The surface covered by this nanobody is a helical patch and its neighbouring loops on a response regulator receiver domain-containing protein from Propionibacteriales. Two adjacent phenylalanines give it a hydrophobic centre, bordered by histidines and charged side chains. All structures and binding outcomes described here were computed, and none was measured in an experiment.

Target sequence: MIRVLVVDDHEFFRDCLVSLVEGSADFEVVGQCADGAEVVEAVAALRAEIVLMDVRMTQVSGIEATAMLHREHPTARVVMLTCEAGDSSRAAARAHGAVGYLVKGSSHDLVLAALRRVALGGTAWPEDLADLGAVPLS

Starting nanobody: EVQLVESGGGLVQPGGSLTLSCAASGFTSSNYIAAWYRQAPGKKRELVAGVESAGGTIYMDSVKGRFTISRDNAKNSVYLQMNSLRAEDTAVYYCAAYDFREDDKDYWGQGTLVTVSS

In silico complex, binder last:
Amino acid sequence: MIRVLVVDDHEFFRDCLVSLVEGSADFEVVGQCADGAEVVEAVAALRAEIVLMDVRMTQVSGIEATAMLHREHPTARVVMLTCEAGDSSRAAARAHGAVGYLVKGSSHDLVLAALRRVALGGTAWPEDLADLGAVPLS
Amino acid sequence: EVQLVESGGGLVQPGGSLTLSCAASGFTSSNYIAAWYRQAPGKKRELVAGVESAGGTIYMDSVKGRFTISRDNAKNSVYLQMNSLRAEDTAVYYCAAYDFREDDKDYWGQGTLVTVSS
């Protein structure tokens, strides 16, 4: 099972995301963070392989946390999942080492497809997922 | 202002059924996730079921097959059909919603009590 860390400052959304990921036989949620400030230590302690990361958080943003992970734990794969749909936020995430970018409100199937793609060593940017979104996985 | 108002709680015997309703007002679109949480006395609040705007659903394992969450986007209403109720389902049930707009927030109702007792 691939070890996933979920990072979002909204308790409700974080709970829903945890339930979605744990509903898959491929993934295990090994921990949760409410702010980017907690992420580097959590990745190390929990040996997280994929990080689902929100952008807007109070103390340390997801972009900042991604940059820190890229330096400290470069094998951890970061996928952004956020309300920020703008090109500048996506470009900043990519520049700081993220491997995917999803907008909140994406379907359950699209989120899981993105995680599977990243688990296999791929990327999950909008251009990558357009191909997967057209094809049912079963 | 976004408001969530729960209704339908009450006293029911083991094996009985209840339908909880959540009237959501103040949303400008149906782009939100809705859920039911519950909190039993002395316990931590826990997610029971969730439904996204496109209709995808999530359930906790102990209610799977017994509870059904649904939504009516035209009415901005969310429902929880609870069947085969057990004493351990006794709790205050809260409707919750998450809005995908920028500067998004969690919204919570005030709760409705469900008591399962003989």

Residues are numbered sequentially along each chain, not by an antibody scheme. At the start, target Phe12 was surrounded by binder Ile33, Ala35, Tyr37, Ala96, Tyr98, Asp106 and Trp108. The binder's third complementarity-determining region (CDR3) also reached target His10, Phe13 and Lys104, while CDR2 met target His108. Each new design was made by substitution in the best design so far and compared with it.

E52D, in CDR2, ranked lower than the starting design. Binder Glu52 had rested against target His108 and hydrogen-bonded to it, whereas the aspartate version could not be placed confidently on the target. Aspartate keeps the charge but is one methylene shorter, so reach may have mattered in this setting.

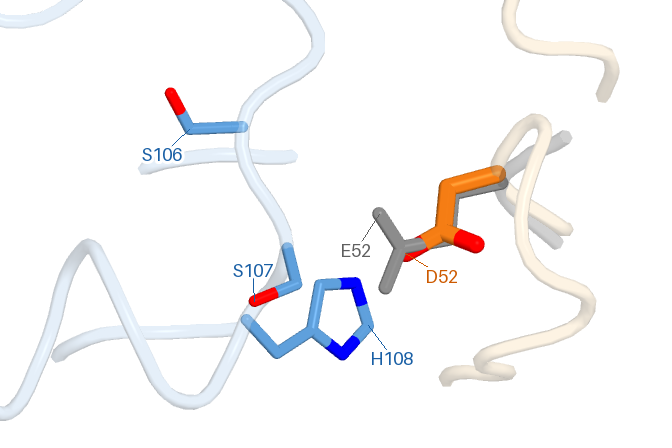
E52D near target Ser106, Ser107 and His108, with the old side chain in gray, the new one in orange and target residues in blue. Each close-up shows one of several predicted models, with close polar atoms joined by dashes; the text goes by what most predictions agree on, which may be fewer bonds.

Y98Q, in CDR3, weakened predicted binding. The tyrosine had lain against target His10, Phe12, Phe13 and Lys104, with a hydrogen bond to the lysine. No reliable binding arrangement emerged with glutamine, whose polar amide was probably a poor partner for this aromatic patch.

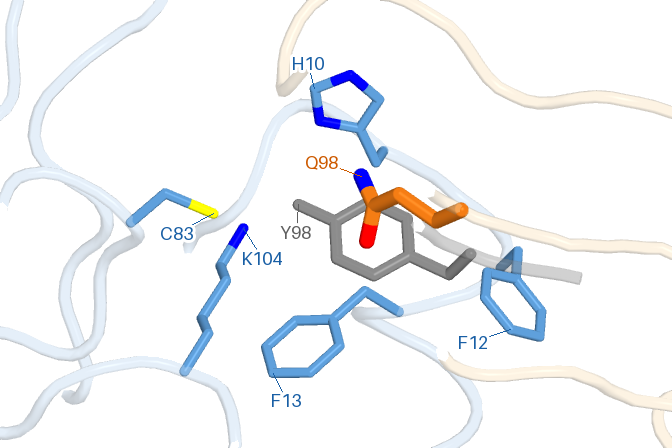
Y98Q with target His10, Phe12, Phe13, Cys83 and Lys104.

With A35I, in CDR1, the design ranked lower. The alanine's methyl group had touched target Phe12, and isoleucine left the binder's placement uncertain. A bulky, branched side chain may have taken up space that the target's ring needed.

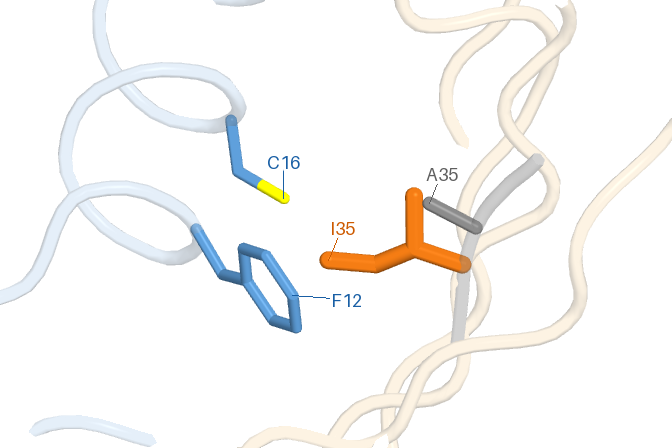
A35I beside target Phe12 and Cys16.

I33L, also in CDR1, ranked higher and became the best design so far. Leucine kept isoleucine's contacts with target Phe12 and Phe13 and added target Cys16, which binder Leu47 now touched too. Moving the branch point away from the backbone apparently improved the fit to the helix. There were losses as well: binder Tyr37's packing against target Asp15, binder Asp104's salt bridge to target Lys104, and binder Asp106's hydrogen bond to the backbone of target Glu11.

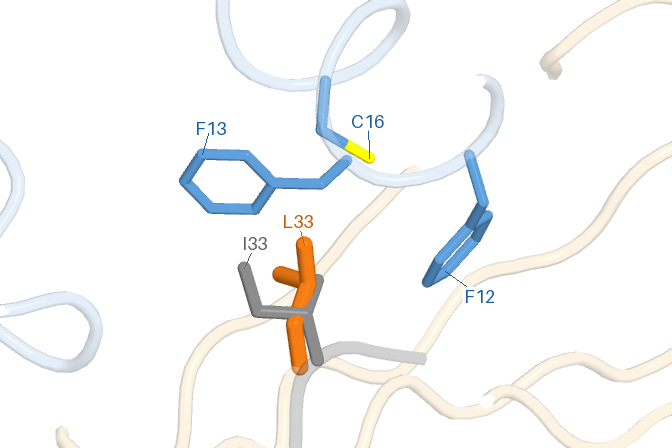
I33L with target Phe12, Phe13 and Cys16.

T57A, in CDR2, made predicted binding far stronger and was carried forward with I33L. Threonine and alanine both merely grazed target His108, and binder Glu52 lost its original hydrogen bond to that residue. These contacts do not explain so large a gain, though a smaller side chain may have let the loop settle differently.

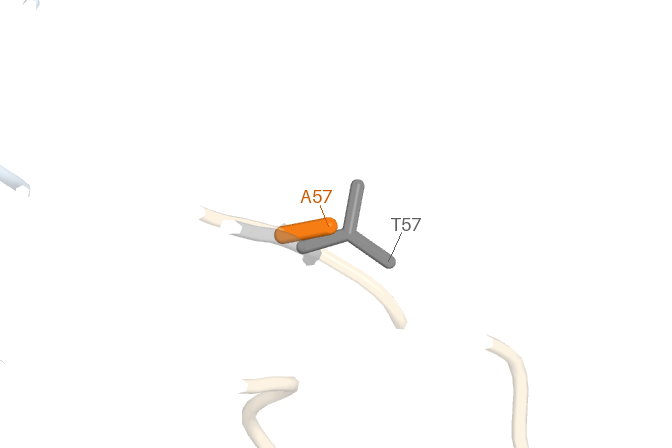
T57A, with no target residue close enough to be drawn.

G56N, one position earlier in CDR2, ranked far lower. Glycine had only brushed target His108, and asparagine made similarly faint contact with target Ser107 and His108, while binder Glu52 stopped packing against Ser107. Glycine permits backbone shapes that other residues adopt less easily, so replacing it may have disturbed the loop.

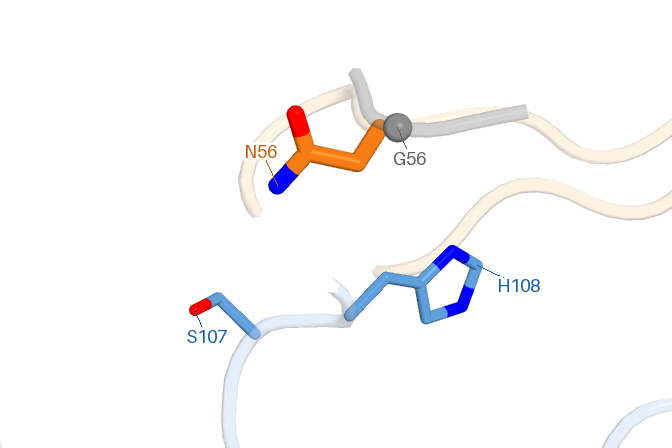
G56N near target Ser107 and His108.

Predicted binding was far weaker with E52N+F100L, which changed CDR2 and CDR3 together. In the best design so far, binder Glu52 lay against target Ser107 and His108 and hydrogen-bonded to the histidine's backbone, while binder Phe100 covered target Phe13, Lys104 and Gly105. With both a charge and an aromatic ring removed, no dependable model of the complex emerged. This design alone could not apportion the loss between them.

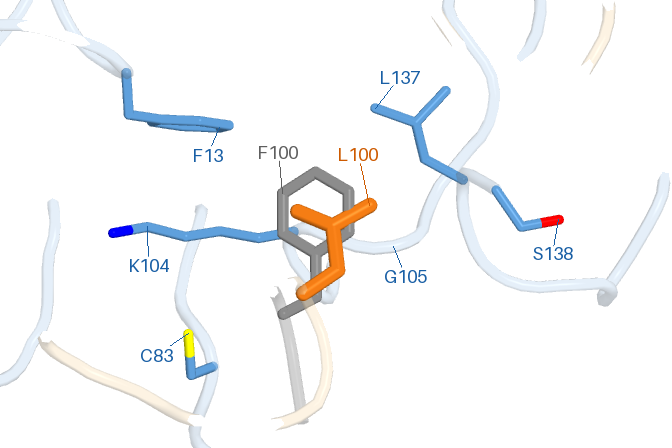
F100L with target Phe13, Cys83, Lys104, Gly105, Leu137 and Ser138.

I58L, in CDR2, ranked lower. Binder Ile58 sat against target Cys16, Ser19, Leu20 and His108, and leucine touched the same residues. The contacts therefore offer no explanation, although isoleucine's shape may have fitted this spot more closely.

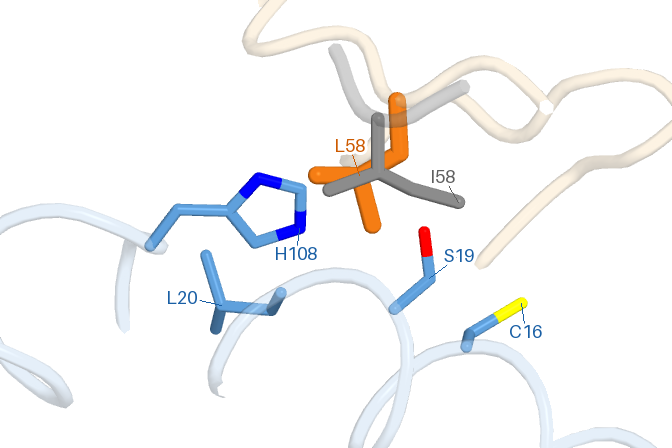
I58L among target Cys16, Ser19, Leu20 and His108.

The CDR2 substitution E52T gave far weaker predicted binding. Where glutamate had engaged target Ser107 and His108, threonine yielded no trustworthy placement of the binder. Being short, branched and neutral, it may have been unable to reproduce the carboxylate's hydrogen bond to the target backbone.

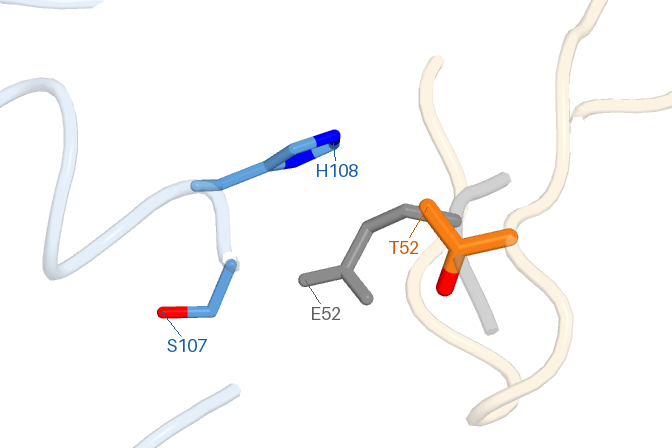
E52T beside target Ser107 and His108.

Y59N, further along CDR2, ranked far lower. Binder Tyr59 had hydrogen-bonded through its backbone to target Ser19, but asparagine scarcely reached that serine, and binder Glu52 lost its packing against target Ser107. Since asparagine has the same backbone atoms, the tyrosine side chain probably helped hold this segment in position.

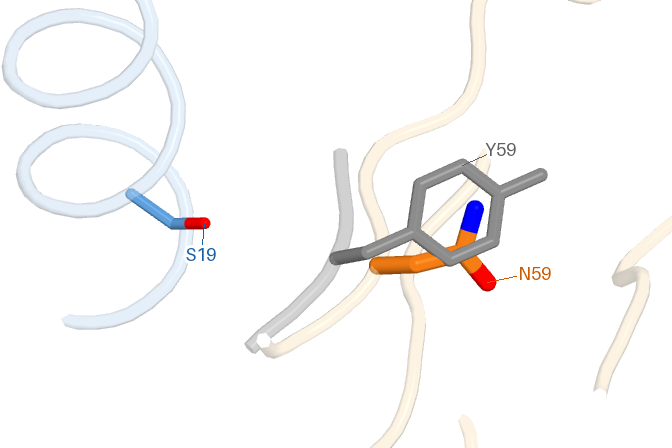
Y59N next to target Ser19.

With G56Q, in CDR2, predicted binding was weaker. Unlike glycine, with its glancing touch on target His108, glutamine packed against target His108 and Asp109 and hydrogen-bonded to both backbones and to the aspartate's side chain. Those added contacts do not account for the decline. As with asparagine, giving up glycine's backbone freedom may have cost more than the side chain returned.

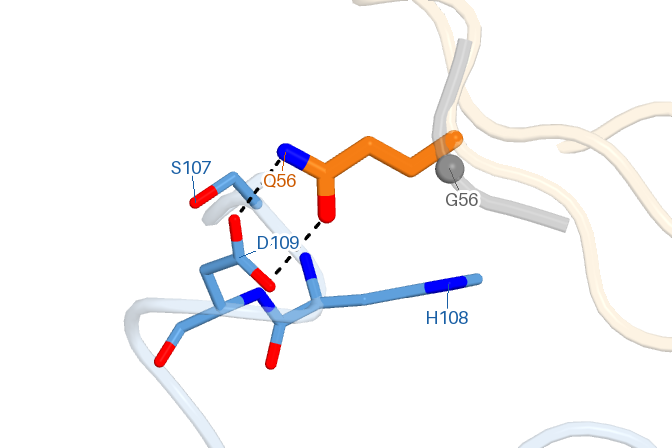
G56Q with target Ser107, His108 and Asp109.

L33G, in CDR1, ranked far below the best design so far. Leucine had touched target Phe12, Phe13 and Cys16, and without its side chain the complex could not be modelled with confidence. Glycine probably left a gap in the hydrophobic centre and may also have loosened the binder's backbone.

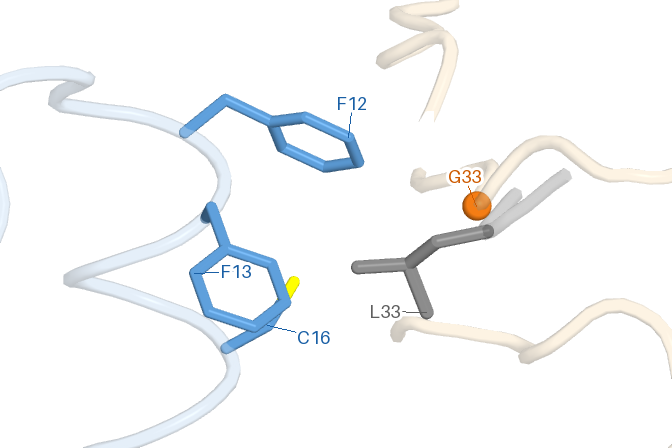
L33G beside target Phe12, Phe13 and Cys16.

Y98L+D104E, both in CDR3, ranked higher, and the pair joined I33L and T57A in the best design so far. Binder Leu98 kept the tyrosine's contacts with target His10, Phe12 and Phe13 but gave up those with target Lys104. Binder Glu104 formed a salt bridge with that lysine, packed against it and target Cys83, and hydrogen-bonded through its backbone to target His10.

Possible repulsion remained: binder Asp104 had been close to target Asp9, and the glutamate now lay near target Asp8 and Asp54. Binder Leu33 also lost contact with target Phe13. The longer acid may have taken over the lysine while leucine preserved the hydrophobic packing, but neither substitution was tested alone.

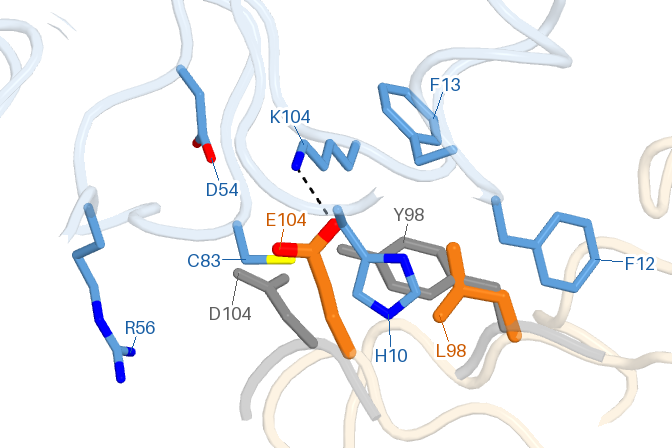
Y98L+D104E with target His10, Phe12, Phe13, Asp54, Arg56, Cys83 and Lys104.

Y32R+D106S, in CDR1 and CDR3 respectively, made predicted binding far weaker. Neither tyrosine nor arginine at binder position 32 touched the target consistently. Binder Asp106 had rested against target His10, whereas serine only skimmed target His10 and Phe12. That thinner contact may have mattered, but so may an indirect effect of the arginine, and the two could not be separated.

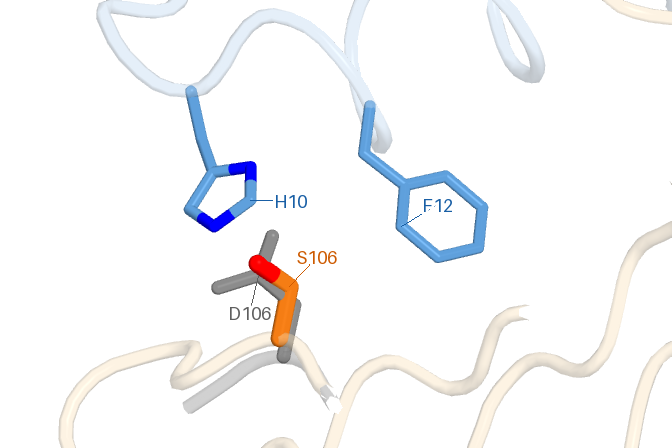
D106S near target His10 and Phe12.

F100L on its own, in CDR3, ranked lower. The phenylalanine had spanned target Phe13, Cys83, Lys104 and Gly105, of which leucine retained only Phe13 and Lys104. Hydrophobic character alone seemed insufficient here, with the broad ring covering surface that leucine could not reach.

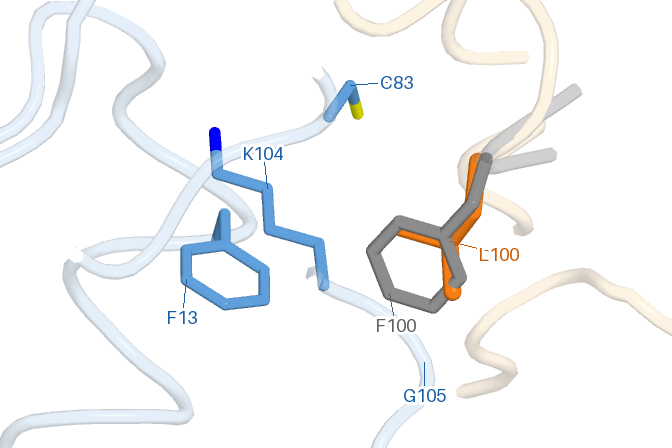
F100L with target Phe13, Cys83, Lys104 and Gly105.

Predicted binding became far weaker with L98P, also in CDR3. Leucine had packed against target His10, Phe12 and Phe13, while the proline design had no convincing bound arrangement. Proline restricts the backbone and lacks an amide hydrogen, so it may have distorted CDR3 as well as shrinking the contact.

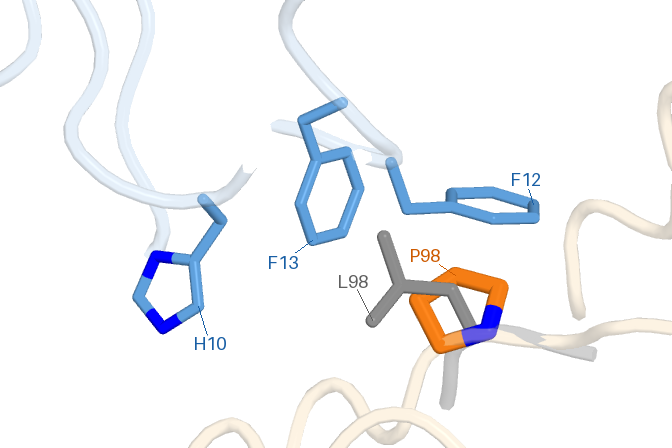
L98P beside target His10, Phe12 and Phe13.

E52D, now made in a binder carrying the four retained substitutions, ranked about the same and was not carried forward. Aspartate kept the packing against target His108 and the hydrogen bond to its backbone, but not the contact with target Ser107. Binder Gly56 gained a backbone hydrogen bond to that histidine, while binder Leu33 lost contact with target Phe12. The same substitution had lowered the starting design's rank, which suggests that tolerance for the shorter acid depended on the surrounding interface.

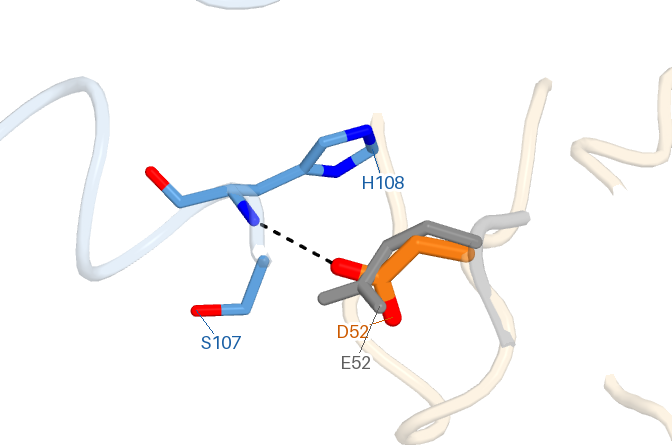
E52D with target Ser107 and His108.

The best design overall carried I33L+T57A+Y98L+D104E. It ranked far higher than the starting nanobody, and its interface was predicted with confidence.

Its sequence: EVQLVESGGGLVQPGGSLTLSCAASGFTSSNYLAAWYRQAPGKKRELVAGVESAGGAIYMDSVKGRFTISRDNAKNSVYLQMNSLRAEDTAVYYCAALDFREDEKDYWGQGTLVTVSS

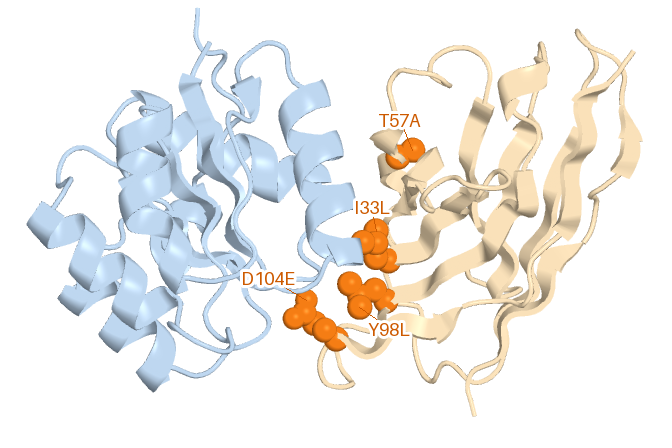
The whole final complex, with the target in pale blue, the binder in pale orange and the side chains that differ from the start as orange spheres.

Taken together, the predictions favored a binder that fits hydrophobic side chains closely around target Phe12, Phe13 and Cys16. On the binder, that meant leucines at 33 and 98, a small alanine at 35 and an aromatic ring at 100, with Ile58 extending the contact toward target Leu20. Polar partners bordered this centre: binder Tyr37 with target Asp15, binder Asp103 with target Arg56, and binder Glu104, favored together with Leu98, with target Lys104. Near target His108 and Ser19, the predictions preferred a CDR2 with an acid at 52, most consistently glutamate, along with glycine at 56, alanine at 57 and tyrosine at 59.

They disfavored crowding binder position 35, emptying 33, placing glutamine or proline at 98, or trading the ring at 100 for leucine. Threonine at 52, amide side chains at 56, leucine at 58, asparagine at 59 and the pairs E52N+F100L and Y32R+D106S were likewise choices to avoid for stronger predicted binding.